# Fitting an antibody to a charged and hydrophobic helical surface

A site that places arginines beside hydrophobic side chains poses a double problem: a binder must compensate the charges it takes out of water while fitting closely against the nonpolar surface. Here the site belonged to a DUF3263 domain-containing protein from Actinomycetes, and the binder was an antibody Fv.

Target sequence: MLSAQDRAALDLEARFWHFAGTKEMAIRRELGESPIRHYQRVVRLLGDPEAIAYAPMTCARLRAVLERRQRRVA

Starting design: VH: DVQLQESGPSLVKPSQTLSLTCSVTGDSVTSDYWSWIRKFPGNRLEYMGYVDSNGNTVYNPSLKSRISITRDTSKNQYYLDLNSVTTEDTATYYCANDDGDYWGQGTLVTVSA VL: DIVLTQSPATLSVTPGNSVSLSCRASQSVYFLLHWYQQKSHESPRLLIKAVSTRESGIPSRFSGSGSGTDFTLSINSVETEDFGMYFCQQLFTTIGTFGGGTKLEIK

All structures and outcomes here were computed, so they are plausible predictions untested by experiment. Numbering runs sequentially along each chain, without an antibody scheme. Each candidate was made from, and compared with, the incumbent, the best design so far.

## Candidate 1

The takeaway for heavy-chain Tyr33→His + light-chain Thr94→Ala was that predicted binding deteriorated. In CDR-H1, the tyrosine had rested against target Glu33, Ser34 and Arg37, and the smaller histidine lost the Glu33 contact. In CDR-L3, alanine preserved the backbone hydrogen bond to target Arg37. Neither mutation could be blamed alone, and both were discarded.

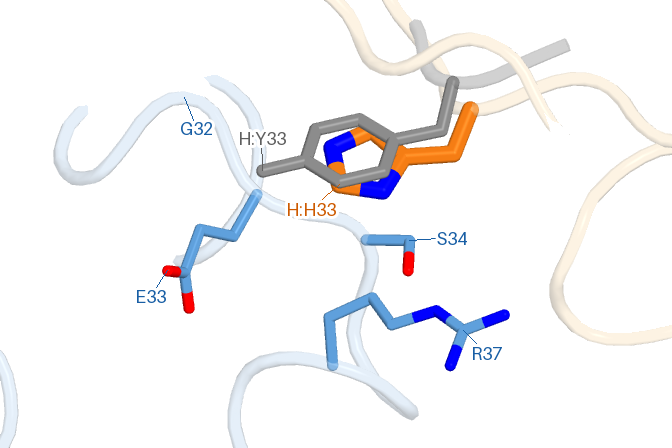
Heavy-chain Tyr33→His, with the old side chain gray, the new one orange, and target Gly32, Glu33, Ser34 and Arg37 blue. Throughout, dashed lines are the polar contacts of just the one model drawn; the text counts only contacts that most of the models share.

## Candidate 2

As a variant of the incumbent, heavy-chain Asn97→Thr + light-chain Leu32→Gln was predicted to be a far weaker binder. The CDR-H3 asparagine had only grazed target Arg28, whereas the CDR-L1 leucine had nestled against target Tyr39, Gln40 and Val43. A polar amide may suit that largely hydrophobic patch poorly, but the mutations came together and yielded no reliable complex to inspect.

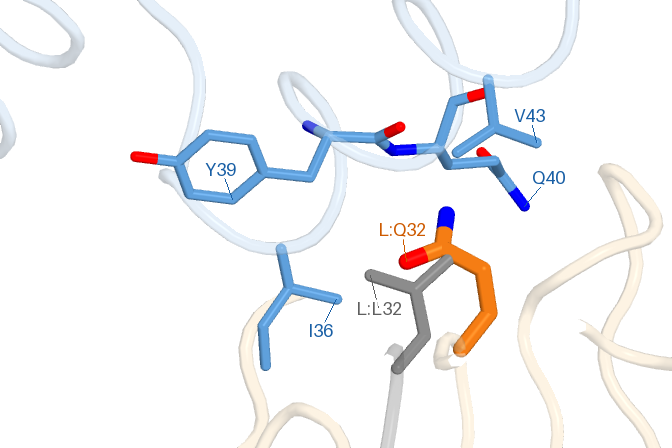
Light-chain Leu32→Gln with target Ile36, Tyr39, Gln40 and Val43.

## Candidate 3

For heavy-chain Tyr50→Pro + light-chain Lys49→Arg, the modelled strength of binding shrank. Proline in CDR-H2 gave up most of tyrosine's contact with target Arg37, while the framework arginine kept lysine's salt bridge to target Glu24. Heavy-chain Tyr33 and Asp98 also lost contact with target Ser34, and light-chain gains elsewhere apparently did not compensate.

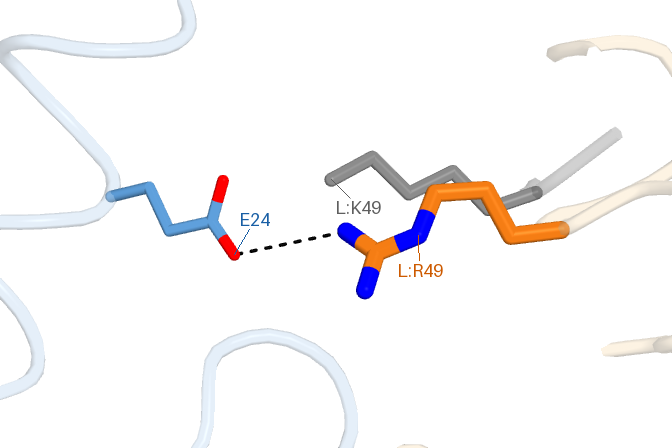
Light-chain Lys49→Arg with target Glu24.

## Candidate 4

Set against the incumbent, heavy-chain Asp99→Met + light-chain Leu91→Met came out worse in the predictions. The CDR-H3 aspartate had formed a salt bridge with target Arg28 and a hydrogen bond to the backbone of target Ile36; methionine offered only packing. The CDR-L3 methionine retained leucine's contacts with target Ile36 and Gln40, making the lost charge a plausible but unisolated cause.

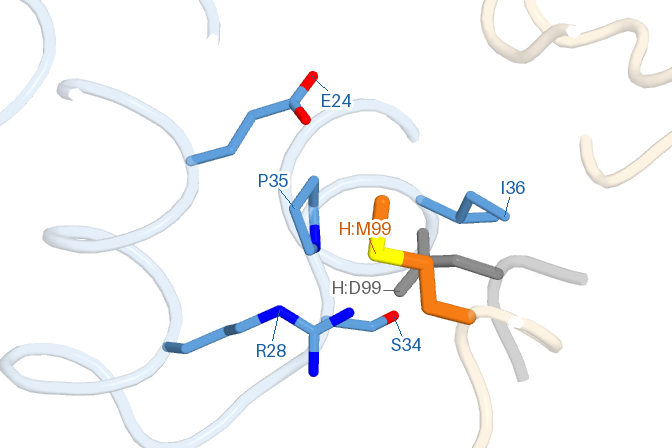
Heavy-chain Asp99→Met with target Arg28, Ser34, Pro35 and Ile36.

## Candidate 5

Heavy-chain Tyr33→Ser probably made a worse binder, according to the model. Serine only brushed target Ser34, where the ring had also covered target Glu33 and Arg37, and heavy-chain Asp99 lost its packing against target Pro35. The likely cost was removing contact without supplying anything in return.

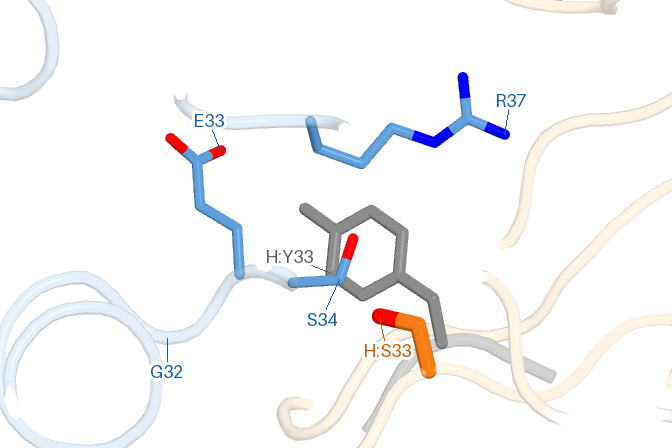
Heavy-chain Tyr33→Ser with target Glu33, Ser34 and Arg37.

## Candidate 6

With light-chain Leu32→Phe + Leu91→Gln, predicted binding deteriorated. Phenylalanine still lay against target Tyr39, Gln40 and Val43, and glutamine still met target Ile36 and Gln40. Elsewhere, light-chain Tyr30 traded target Val43 for Leu66, and heavy-chain Asp98 lost its hydrogen bond to target Ser34 and its packing against Arg37. The pair may have shifted how the antibody sat.

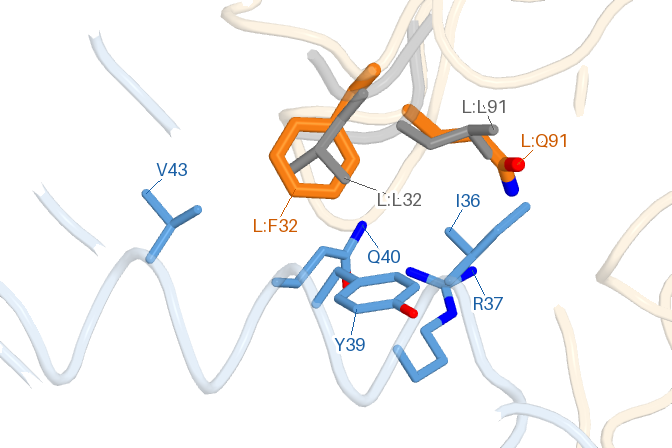
Light-chain Leu32→Phe + Leu91→Gln with target Ile36, Tyr39, Gln40 and Val43.

## Candidate 7

Light-chain Lys49→Arg + Thr93→Gln was computed to be a weaker binder than the incumbent. Arginine maintained the salt bridge to target Glu24, and the CDR-L3 glutamine maintained the backbone hydrogen bond to target Gln40. These local contacts did not explain the decline, although heavy-chain Asp98 suffered the same losses as in the previous candidate.

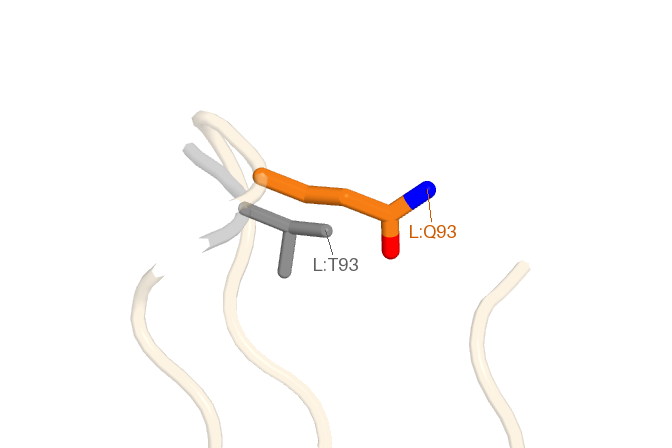
Light-chain Thr93→Gln, with no target residue near enough to be drawn.

## Candidate 8

For the heavy-chain Asp99→Leu variant, expected binding strength fell. Leucine kept the packing against target Pro35 and Ile36 but lost the salt bridge to target Arg28 and the hydrogen bond to the Ile36 backbone. Although heavy-chain Asp27 now paired with that arginine, this lone mutation suggested that an acid belonged at heavy-chain position 99.

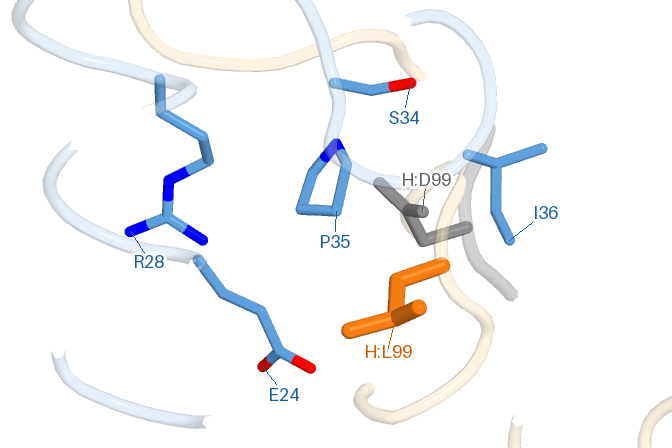
Heavy-chain Asp99→Leu with target Arg28, Ser34, Pro35 and Ile36.

## Candidate 9

Compared with the incumbent, heavy-chain Ser53→Asp was predicted to be worse. The CDR-H2 serine had hydrogen-bonded to the backbone of target Gly32, which aspartate scarcely reached. A hydroxyl can donate a hydrogen bond and a carboxylate cannot, which may explain the loss. The starting design remained the incumbent.

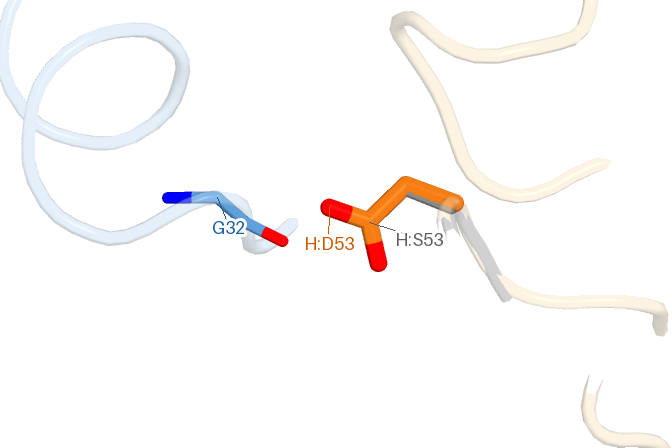
Heavy-chain Ser53→Asp with target Gly32.

## Candidate 10

The model marked heavy-chain Tyr33→Lys + light-chain Thr94→Ile as probably a better binder. Lysine surrendered the ring's packing and only skimmed target Glu33, though their charges were complementary. Isoleucine kept the backbone hydrogen bond to target Arg37.

The wider interface rearranged. Light-chain Leu32 and His34 gained packing against target Ile36, and heavy-chain Asp99 hydrogen-bonded to target Ser34. Meanwhile, heavy-chain Asp32 lost its salt bridge to target Arg28, and heavy-chain Tyr47 and Tyr50 loosened their hold on target Arg37. Neither mutation earned sole credit, and both were carried forward.

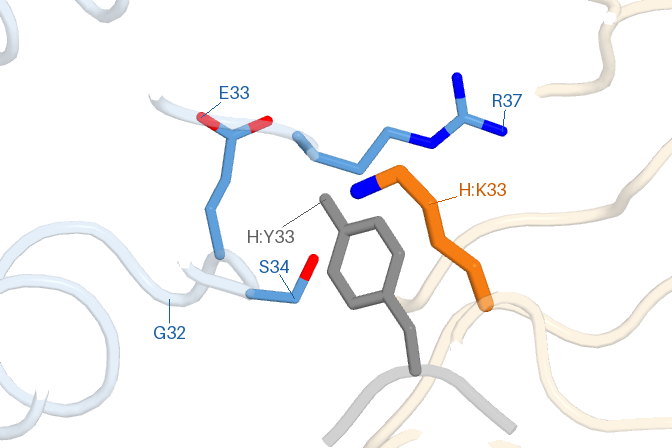
Heavy-chain Tyr33→Lys with target Glu33, Ser34 and Arg37.

## Candidate 11

The takeaway for heavy-chain Asp98→Gln was that predicted binding deteriorated sharply. This CDR-H3 aspartate had formed a salt bridge with target Arg37, and with neutral glutamine the antibody could not be placed with confidence. The charge pair was probably an anchor.

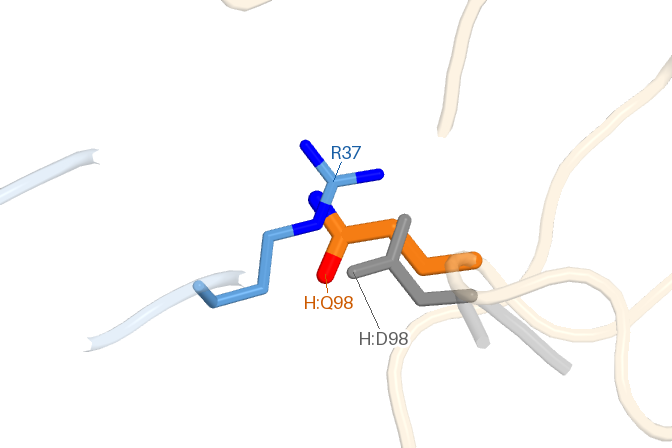
Heavy-chain Asp98→Gln with target Arg37.

## Candidate 12

As a variant of the incumbent, light-chain Leu91→Gln was predicted to bind about equally well. The backbone hydrogen bond to target Gln40 survived, while both this residue and light-chain Leu32 lost packing against target Ile36. That packing seemed dispensable here, but the mutation was not adopted.

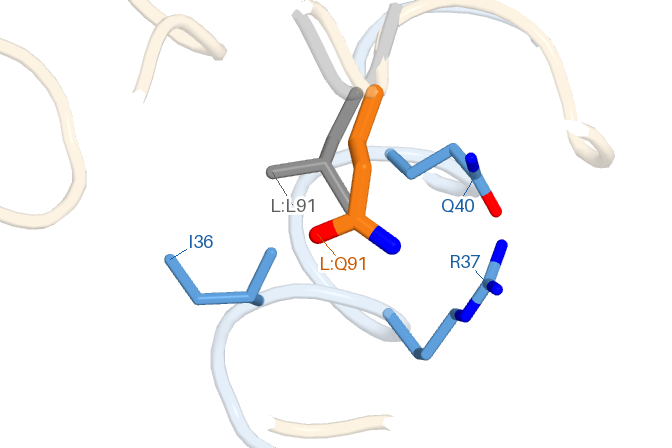
Light-chain Leu91→Gln with target Ile36, Arg37 and Gln40.

## Candidate 13

For heavy-chain Tyr50→Arg + light-chain Phe92→Tyr, modelled binding strength shrank greatly. Where the heavy-chain tyrosine had only grazed target Arg37, arginine brought a like charge close. The new CDR-L3 tyrosine kept phenylalanine's contact with target Val43 and added a backbone hydrogen bond to target Gln40. Repulsion was the likelier explanation, though neither mutation was tested alone.

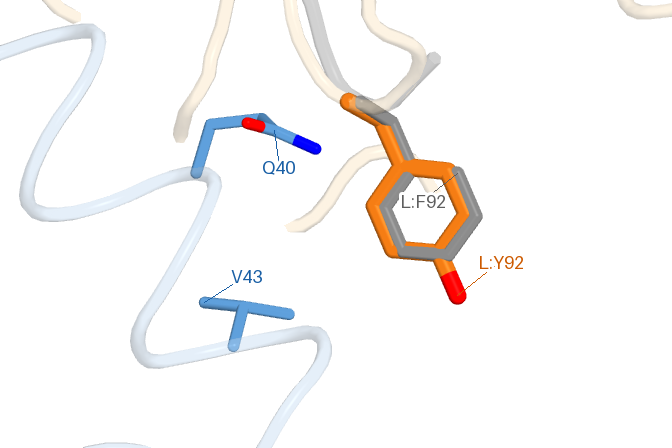
Light-chain Phe92→Tyr with target Gln40 and Val43.

## Candidate 14

Set against the incumbent, heavy-chain Asp99→Glu came out better in the predictions. Glutamate preserved the salt bridge to target Arg28 and lay against target Ser34, to which aspartate had hydrogen-bonded. Its extra methylene may have let the charges pair more comfortably. This candidate became the incumbent.

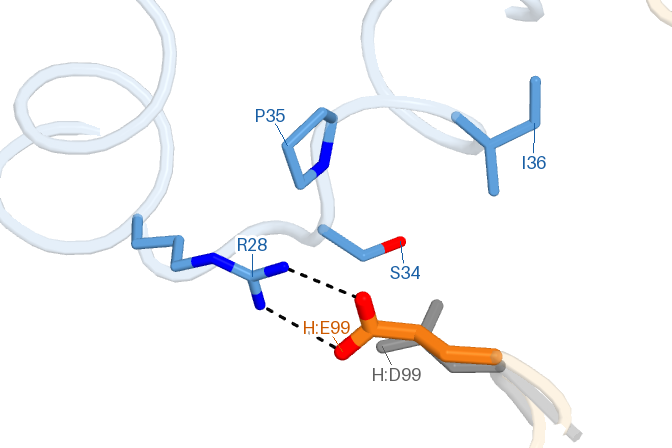
Heavy-chain Asp99→Glu with target Arg28, Ser34, Pro35 and Ile36.

## Candidate 15

Light-chain Leu33→Phe + Leu91→Gln probably made a better binder, by the model's estimate, and both mutations were kept. Neither side chain at position 33 of CDR-L1 touched the target steadily, and glutamine retained leucine's contacts with target Ile36 and Gln40. Light-chain Lys49 even approached the like-charged target Arg28, so the contacts did not explain the gain. Phenylalanine may have adjusted the loop, but the glutamine had been tested alone only in an earlier incumbent.

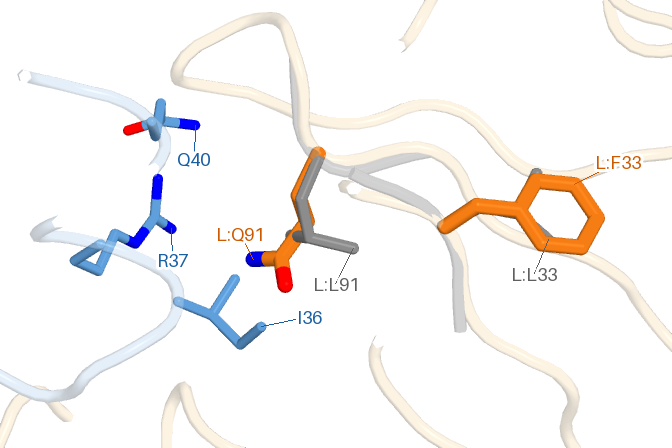
Light-chain Leu33→Phe + Leu91→Gln with target Ile36, Arg37 and Gln40.

## What the target wanted from a binder

Candidate 15 was the best overall, with a confidently modelled interface and far better predicted binding than the start. It carried heavy-chain Tyr33→Lys + Asp99→Glu and light-chain Leu33→Phe + Leu91→Gln + Thr94→Ile.

Final design: VH: DVQLQESGPSLVKPSQTLSLTCSVTGDSVTSDKWSWIRKFPGNRLEYMGYVDSNGNTVYNPSLKSRISITRDTSKNQYYLDLNSVTTEDTATYYCANDEGDYWGQGTLVTVSA VL: DIVLTQSPATLSVTPGNSVSLSCRASQSVYFLFHWYQQKSHESPRLLIKAVSTRESGIPSRFSGSGSGTDFTLSINSVETEDFGMYFCQQQFTIIGTFGGGTKLEIK

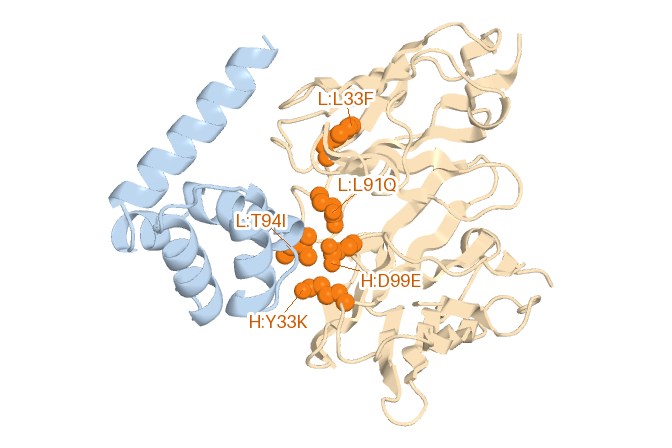
The final complex, with the target pale blue, the binder pale orange and the mutated side chains as orange spheres.

On the heavy chain, the predictions favored complementary charges: Asp98 facing target Arg37, and an acid at position 99, preferably glutamate, facing target Arg28. Heavy-chain Lys33 paired with target Glu33 in the final complex, although its contribution was never isolated.

On the light chain, the favored design laid aromatic and aliphatic side chains (Tyr30, Phe31, Leu32 and Phe92) over the patch formed by target Tyr39, Val43 and Leu66. Light-chain positions 91, 93 and 94 held target Gln40 and Arg37 through backbone hydrogen bonds, which survived changes of side chain.

The predictions argued against neutralizing either CDR-H3 acid at 98 or 99, or placing serine at heavy-chain 33 or aspartate at heavy-chain 53. More tentatively, since the evidence came from paired mutations, they favored keeping leucine at light-chain 32 and keeping positive charge at heavy-chain 50 away from target Arg37.